# A nanobody against a RelE/ParE family toxin

The surface this nanobody covers combines the target's N-terminal loop and adjoining helix with a neighboring set of strands, where hydrophobic side chains lie among lysines and glutamates. The target is a RelE/ParE family toxin from a type II toxin-antitoxin system.

Target sequence: MLIHKRAYEFLKDLKSEEKQRIVDKLKQLEDFPAVRLDIVKIAGETDTFRLRIGNYRALFKVYEQEKIIVIVKIDIRKRIYQ

Starting nanobody: QLQLVESGGGLVQPGGSLRLSCEASGFTFSDYMDYWYRQAPGKQRELVAFIYDDGMTNYADSVKGRFTISRDNAKNTVYLQMNSLRPEDTAIYYCAKLTSYSNAVELYWGKGTPVTVSS

The predicted pose of the binder on its target:
Amino acid sequence: MLIHKRAYEFLKDLKSEEKQRIVDKLKQLEDFPAVRLDIVKIAGETDTFRLRIGNYRALFKVYEQEKIIVIVKIDIRKRIYQ
Amino acid sequence: QLQLVESGGGLVQPGGSLRLSCEASGFTFSDYMDYWYRQAPGKQRELVAFIYDDGMTNYADSVKGRFTISRDNAKNTVYLQMNSLRPEDTAIYYCAKLTSYSNAVELYWGKGTPVTVSS
């Protein structure tokens, strides 16, 4: 599993509990596609998927022939207003 | 036109050293993330080391203290210095370069360079 710098930097700034939760979910992607995770394929993108982890989302790309997963970015979608 | 070419592999005795090189050509980007991975016969690919454009590095536990990744941007070349080699390090070694533009990423690979550690 390869991690893009921006995803790595995002994880580095998280509190330990949240960081560990995300890391544990990302480790489960090593068994992709044989996983029970909240994943959707991104339309119009080659082998690109989004994993939901609570309020966080991880974008990842799969290179099937090489059996490599790249974590492209991690972000949070949270509205402060009603 | 984008190419990565590994070199420096070969046959070495246990305890020996090798320096792998990965020369990049045709690349133009604002972000550089370089990786070394390896694949032994009948085994899964293993990430060995990576280096980000800010110089931050990371290593697999199996190679920590023995391998060093470095980059020479003037030569567009990434190195893997491998010391205290063991038979378990026998594999084809591949460099990879991850580039990004906005949210899109592209991963490029070399053809690999074989490393054999044997008595």

All structures here are models, and all binding effects are predicted from them rather than measured. Numbering is sequential along each chain, not by an antibody scheme, and residues are the binder's unless marked as the target's. Each variant is made from, and compared with, the working design, meaning the best so far.

## The helix edge and the strands

Problem: How does p.Asp54Met/p.Val105Lys compare with the starting design in predicted affinity?

Solution: It is predicted to fall short. Asp54 in CDR2 forms a salt bridge with target Lys5, though close to target Glu9, and Val105 in CDR3 rests against target Val72. The variant has no reliable pose, but losing the charge pair and putting lysine on a hydrophobic spot could both cost.

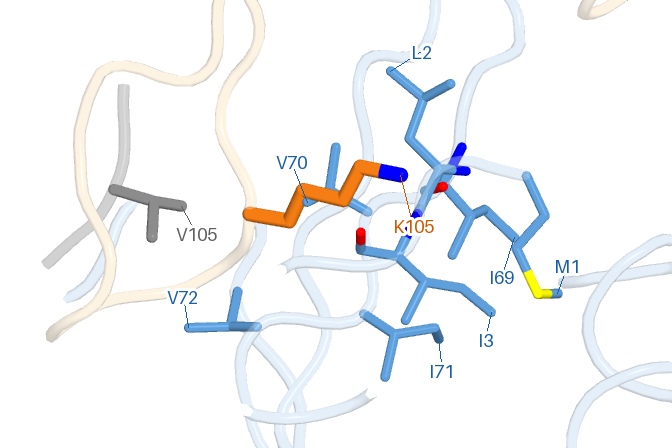
The p.Val105Lys replacement, overlaid on the earlier pose, has its old side chain gray and its new one orange, with target residues including Val70 and Val72 blue. Each close-up shows one of several predicted models, with close polar atoms joined by dashes; a bond that most other predictions lack is treated as absent in the text.

Problem: True or false: p.Met33Leu/p.Ser102Gly/p.Asn103Phe is predicted to bind less tightly than the working design.

Solution: True, it is modelled as weaker. Met33 in CDR1 touches target His4 and Lys5, while the backbones of Ser102 and Asn103 in CDR3 hydrogen-bond to target Arg6. The variant's placement is uncertain, leaving the cause open.

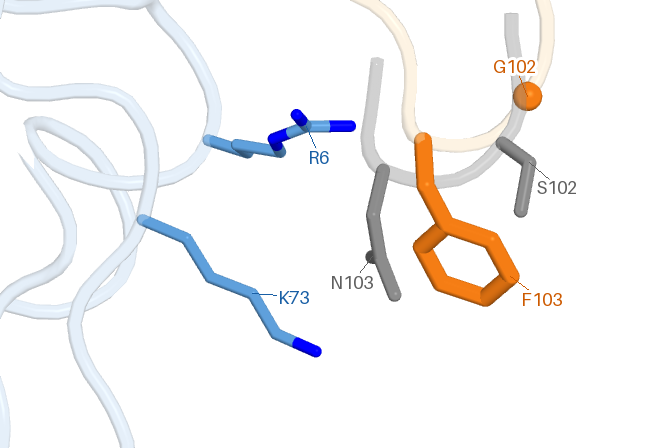
The p.Ser102Gly/p.Asn103Phe replacements appear with target Arg6 and Lys73.

## Around the target's N-terminal loop

Problem: What is the expected binding outcome of p.Tyr35Glu/p.Asp54Thr/p.Val105Ile?

Solution: Probably greatly diminished binding. Tyr35 in CDR1 covers target Leu2 and hydrogen-bonds to the backbone of target Ile3. No dependable pose emerges, but glutamate seems a poor partner for leucine. The Asp54 charge also goes, and position 105 grows bulkier.

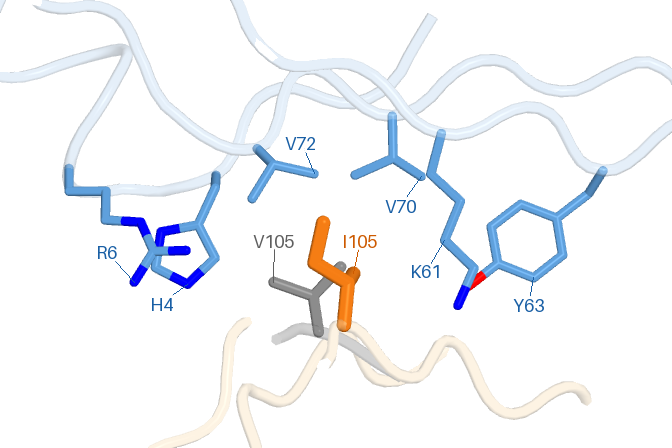
An overlay on the earlier pose shows p.Val105Ile with target Lys61, Tyr63 and Val72.

Problem: Describe how p.Tyr35Arg/p.Ser102Asp is expected to bind compared with the working design.

Solution: Much more weakly, by prediction. Aspartate might seem suited to target Arg6, which Ser102 contacts, yet the complex cannot be modelled with confidence. Trading the Tyr35 ring for a charge beside target Leu2 is a plausible liability.

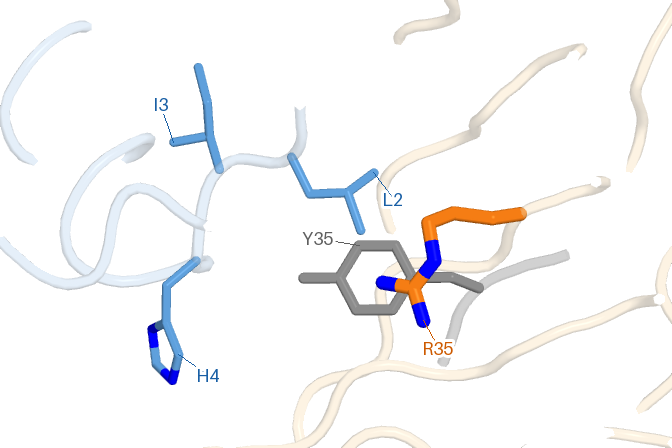
The p.Tyr35Arg replacement appears with target Leu2, Ile3 and His4.

Problem: Would p.Tyr35Phe/p.Leu98Lys be preferred over the working design?

Solution: No, the working design is predicted to bind far better. Phenylalanine lacks the hydroxyl that reaches target Ile3, and lysine brings charge where Leu98 in CDR3 nestles against target His4 and Val70. Either may matter, as the new arrangement is unresolved.

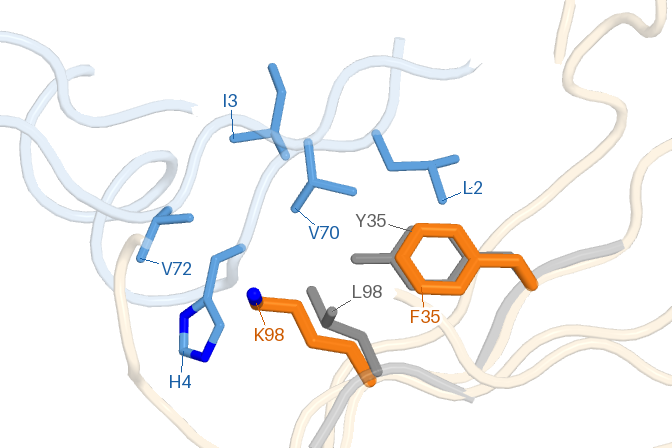
An overlay on the earlier pose shows p.Tyr35Phe/p.Leu98Lys with target Leu2, His4 and Val70.

Problem: Is p.Tyr35Met/p.Ala104Ser predicted to be worse at binding than the working design?

Solution: No, it is computed to be better and becomes the working design. Met35 keeps contact with target Leu2 but gives up the bond to target Ile3. Position 104 in CDR3 has no steady partner before or after. Packing also lapses between Met33 and target His4 and Lys5, and between framework Arg45 and target Glu66, so the contacts do not explain the gain.

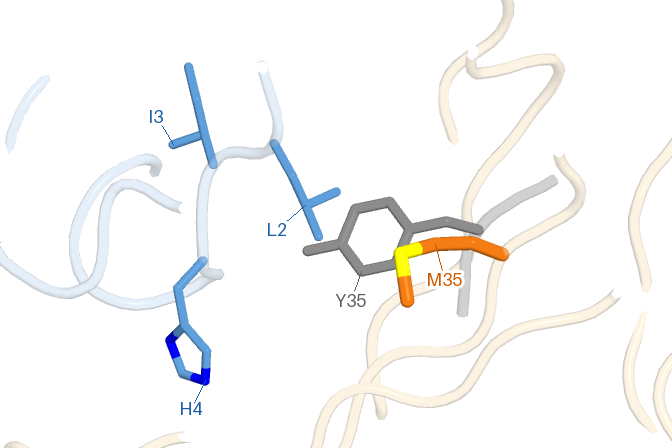
The p.Tyr35Met replacement appears with target Leu2, Ile3 and His4.

## The CDR loops across helix and strands

Problem: How does p.Asp31Ser/p.Ser102Tyr compare with the working design in predicted affinity?

Solution: It is predicted to fall far short. Asp31 in CDR1 only grazes target His4 and Arg6, and Ser102 holds that arginine through its backbone. Without a trustworthy pose, lost charge attraction and crowding by tyrosine remain guesses.

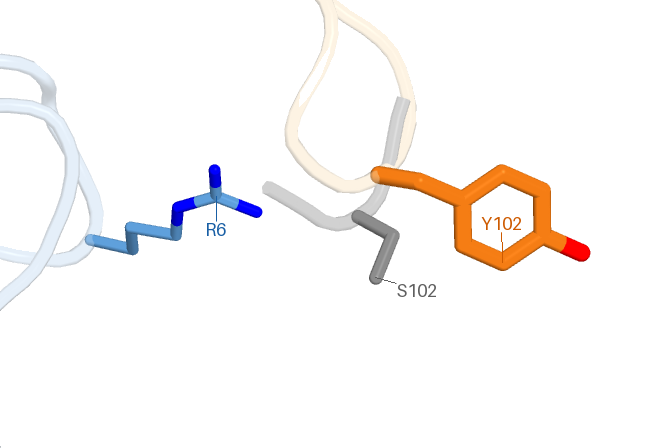
The p.Ser102Tyr replacement appears with target Arg6.

Problem: True or false: p.Met35Val/p.Tyr52Leu/p.Asp53Leu is expected to bind less tightly than the working design.

Solution: True, by a large predicted margin. In CDR2, Tyr52 bonds to the backbone of target Ile3 and lies against target His4, Lys5 and Tyr8, while Asp53 pairs with that lysine. Leucines supply neither polar interaction, and Val35 has less reach toward target Leu2. The pose is too uncertain to separate these effects.

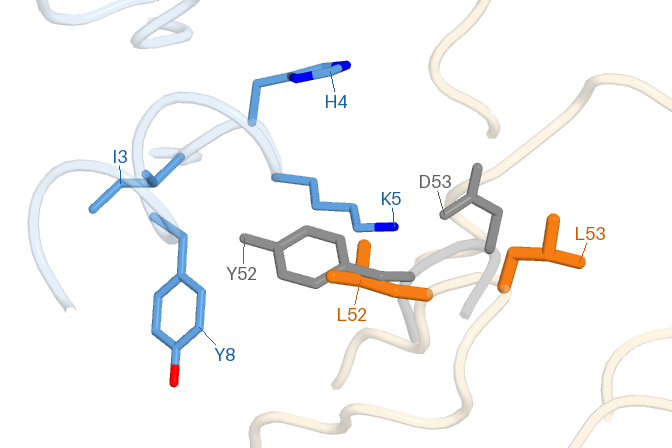
An overlay on the earlier pose shows p.Tyr52Leu/p.Asp53Leu with target Ile3, Lys5 and Tyr8.

Problem: What binding outcome is expected of p.Ser100Met/p.Asn103Ser/p.Leu107Val?

Solution: Probably much weaker binding. In the working design's CDR3, Ser100 hydrogen-bonds to target His4, Asn103 now bonds to target Lys73, and Leu107 meets target Tyr63 through packing and a backbone bond. Enlarging the first and shortening the others may spoil this fit, although no clear pose confirms it.

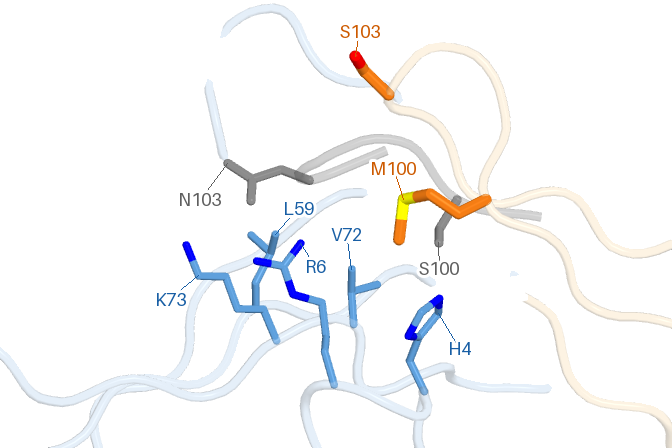
The p.Ser100Met/p.Asn103Ser replacements appear with target His4, Arg6 and Lys73.

Problem: Describe the predicted binding of p.Met35Phe/p.Asn103Gly/p.Leu107Asp relative to the working design.

Solution: It is modelled as far weaker. A rigid ring replaces methionine at target Leu2, the side chain bonding to target Lys73 disappears, and an acid replaces leucine at target Tyr63. Each could hurt, but the new contacts cannot be established.

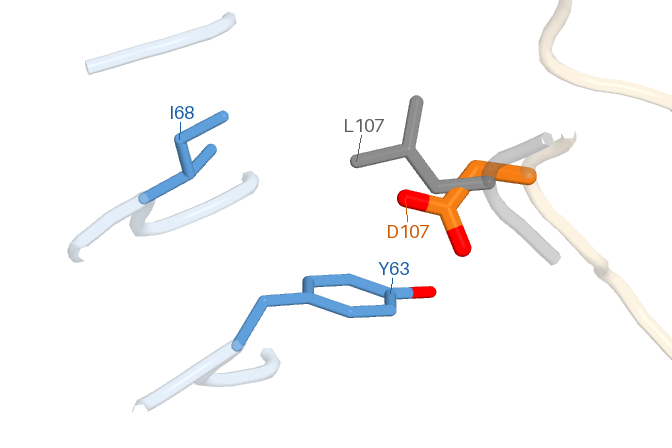
An overlay on the earlier pose shows p.Leu107Asp with target Tyr63 and Ile68.

Problem: Would p.Tyr52Ala/p.Leu98Val be preferred for engaging the target?

Solution: No, predictions strongly favor the working design. Alanine removes the ring spanning target His4, Lys5 and Tyr8, and valine shortens the side chain reaching target Val70. Lost packing is a reasonable inference, though the variant finds no convincing placement.

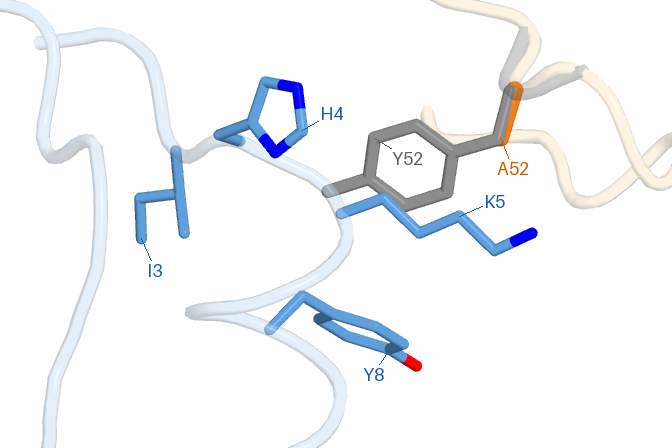
An overlay on the earlier pose shows p.Tyr52Ala with target His4, Lys5 and Tyr8.

Problem: Is p.Asn103Ser/p.Val105Thr expected to bind worse than the working design?

Solution: Yes, it is predicted to be worse. Ser103 loses the bond to target Lys73. Thr105 keeps the backbone bonds to target Lys61 and Tyr63 and the contact with target Val72, but stops packing against that lysine. It gains a hydrogen bond to target Arg6 as Ser102 loses its own, apparently an insufficient trade.

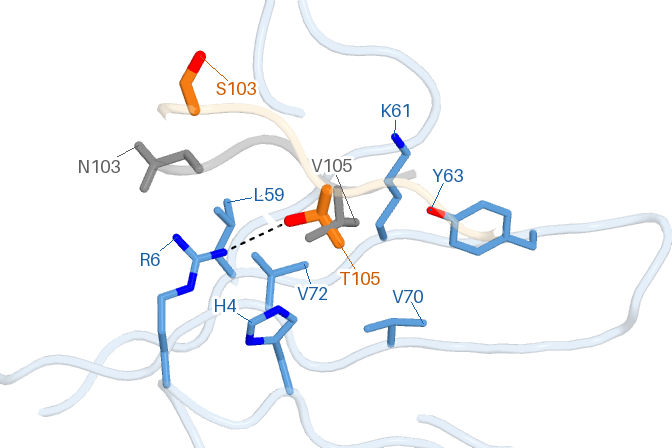
The p.Asn103Ser/p.Val105Thr replacements appear with target Arg6, Lys61 and Val72.

Problem: True or false: p.Ser102Asp/p.Val105Ala/p.Leu107Ile is predicted to bind less tightly than the working design.

Solution: True, computed binding weakens. Asp102 and Ala105 preserve their backbone bonds, but alanine no longer packs against target Lys61 and Val72. Ile107 touches target Tyr63 and Ile68 while losing its backbone bond to the tyrosine. These losses seem to outweigh the additions, including framework Gln44 meeting target Lys67.

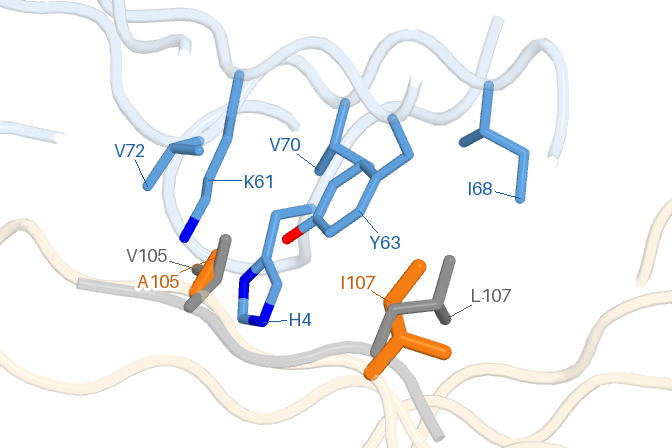
The p.Val105Ala/p.Leu107Ile replacements appear with target Lys61, Tyr63, Ile68 and Val72.

Problem: What is the expected binding outcome of p.Met56Tyr/p.Ser102Gly/p.Asn103Thr?

Solution: Probably improved binding, and this becomes the working design. Tyr56 in CDR2 keeps methionine's contact with target Tyr8 and adds a hydrogen bond to it. Gly102 retains the backbone bond to target Arg6, which needs no side chain. Thr103 exchanges the bond to target Lys73 for packing against target Leu59. Any of the three may contribute.

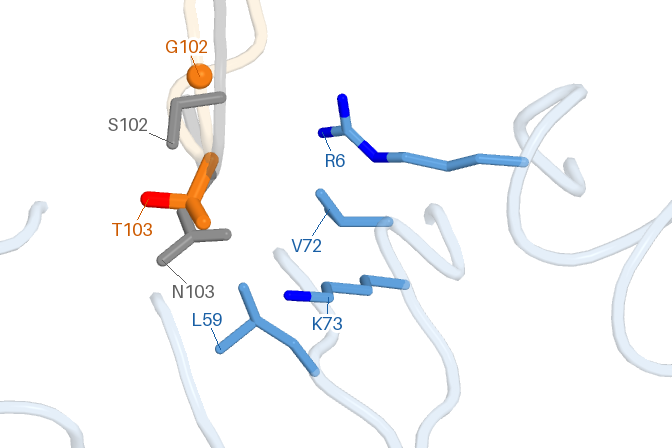
The p.Ser102Gly/p.Asn103Thr replacements appear with target Arg6, Leu59 and Lys73.

Problem: Describe how p.Asp31Glu/p.Asp53Thr/p.Leu107Glu is expected to bind compared with the working design.

Solution: Far more weakly, by prediction. Asp31 merely brushes target His4, but Asp53 forms a salt bridge with target Lys5, and Leu107 covers target Tyr63 and Ile68. Removing the charge pair and charging a hydrophobic contact are plausible causes, with no firm pose to check.

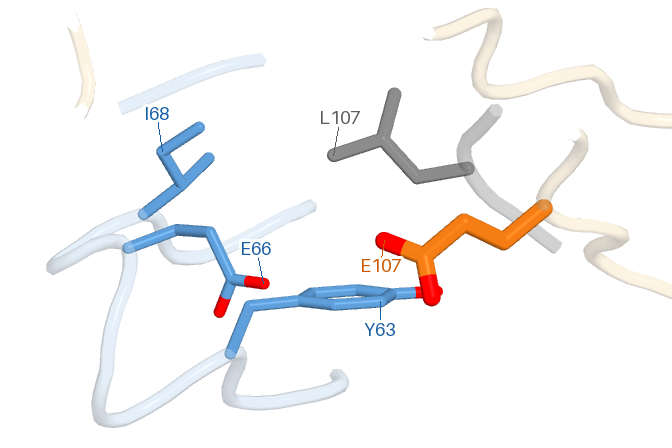
The p.Leu107Glu replacement appears with target Tyr63, Glu66 and Ile68.

## The CDR3 tip and its neighbors

Problem: Would p.Met35Tyr/p.Gly102Asp/p.Thr103Ser be preferred over the working design?

Solution: No, its predicted binding is far worse. Tyr35 recovers the bond to target Ile3, Met33 again touches target His4 and Lys5, Phe50 meets target Tyr8, and Asp102 keeps the backbone bond to target Arg6. However, Ser103 leaves target Leu59, Val105 loses packing with target Lys61 and its bond to target Tyr63, and Glu106 loses its salt bridge to that lysine. The CDR3 losses may outweigh the gains.

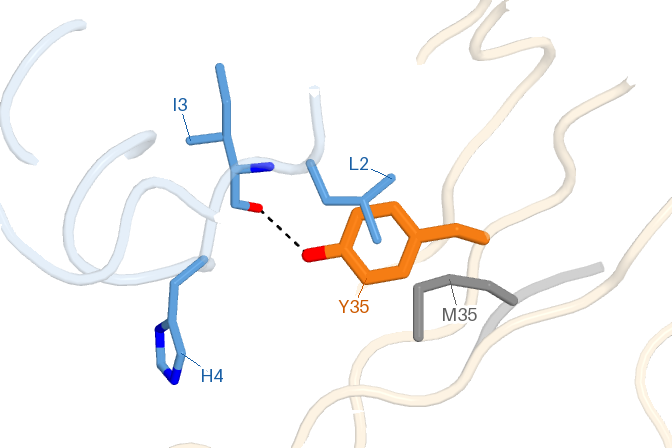
The p.Met35Tyr replacement appears with target Leu2, Ile3 and His4.

Problem: Is p.Ser100Gly/p.Glu106Arg predicted to be worse at binding than the working design?

Solution: No, it is modelled as better and becomes the working design. Gly100 bonds to target His4 through its backbone, replacing serine's contacts, and Tyr101 settles against target His4, Arg6 and Lys73. Arg106 swaps a salt bridge for a like charge near target Lys61. Gly102 and Val105 lose backbone bonds to target Arg6 and Lys61, respectively, and Thr103 leaves target Leu59. A loop rearrangement that seats Tyr101 may repay these costs, but neither replacement is tested alone.

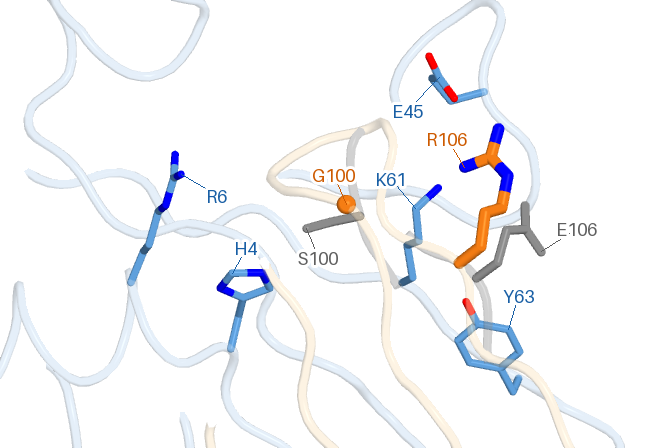
The p.Ser100Gly/p.Glu106Arg replacements appear with target His4, Arg6 and Lys61.

Problem: How does p.Thr103Ser/p.Ser104Pro compare with the working design in predicted affinity?

Solution: It is predicted to fall far short. Thr103 now touches target Glu45 and makes a backbone bond to target Lys61, and serine keeps neither. Position 104 still lacks a steady partner, but proline may reshape the loop. Tyr101 gains a backbone bond to target Arg6 yet leaves target Lys73, Asp31 loses a salt bridge to target Arg6, and Tyr56 loses its bond to target Tyr8.

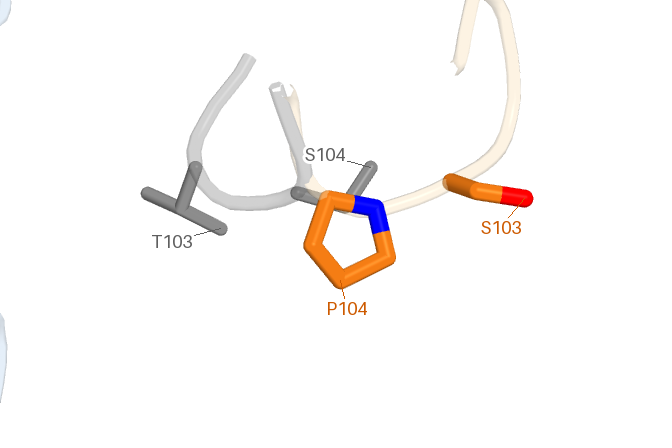
The p.Thr103Ser/p.Ser104Pro replacements appear with the old binder overlaid on the new pose and no target residue near enough to draw.

Problem: True or false: p.Asp31Ile/p.Tyr101Pro is expected to bind less tightly than the working design.

Solution: True, and the predicted loss is large. Isoleucine cannot keep the Asp31 salt bridge to target Arg6, and proline lacks the aromatic ring that covers target His4, Arg6 and Lys73. Both plausibly matter, although the variant's pose is unreliable.

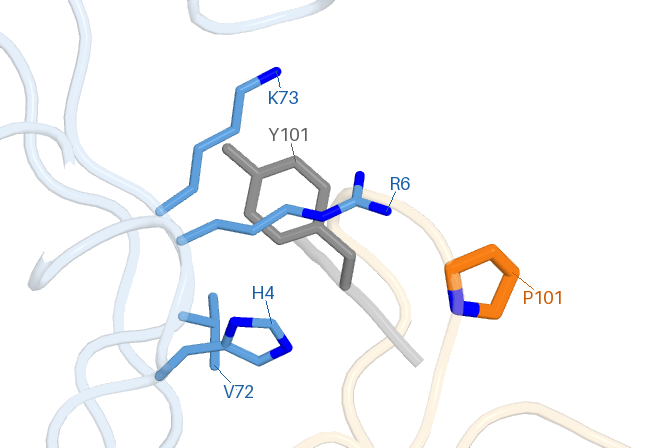
An overlay on the earlier pose shows p.Tyr101Pro with target His4, Arg6 and Lys73.

## The whole interface

The best design carries p.Tyr35Met/p.Met56Tyr/p.Ser100Gly/p.Ser102Gly/p.Asn103Thr/p.Ala104Ser/p.Glu106Arg. Its interface is modelled with confidence, and it is predicted to bind far better than the start.

Final sequence: QLQLVESGGGLVQPGGSLRLSCEASGFTFSDYMDMWYRQAPGKQRELVAFIYDDGYTNYADSVKGRFTISRDNAKNTVYLQMNSLRPEDTAIYYCAKLTGYGTSVRLYWGKGTPVTVSS

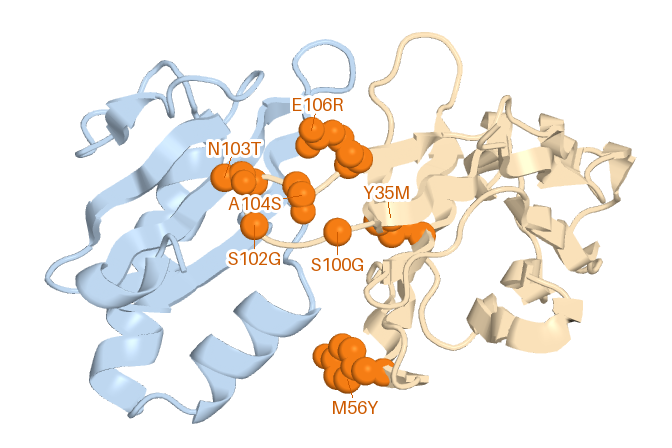
The final complex shows the target in pale blue and the binder in pale orange, with side chains that differ from the start as orange spheres.

Along the target's N-terminal loop and helix, the predictions favor hydrophobic cover for target Leu2 from Met33, Met35 and Leu47. They also favor tyrosines at 52 and 56 around target Tyr8, Tyr101 across target His4, Arg6 and Lys73, and aspartates at 31 and 53 facing target Arg6 and Lys5.

Over the strands, they favor nonpolar Leu98, Val105, Leu107 and Trp109 against target Val70, Val72, Tyr63 and Ile68, respectively. Glycines at 100 and 102 offer backbone bonds to target His4 and Val72, while Thr103 reaches target Glu45 and Lys61.

Because every variant combines replacements, single-position advice is tentative. The predictions favor avoiding charge at 35, 98, 105 and 107, smaller side chains at 52, loss of the acid at 53, serine at 103, and proline at 101 or 104.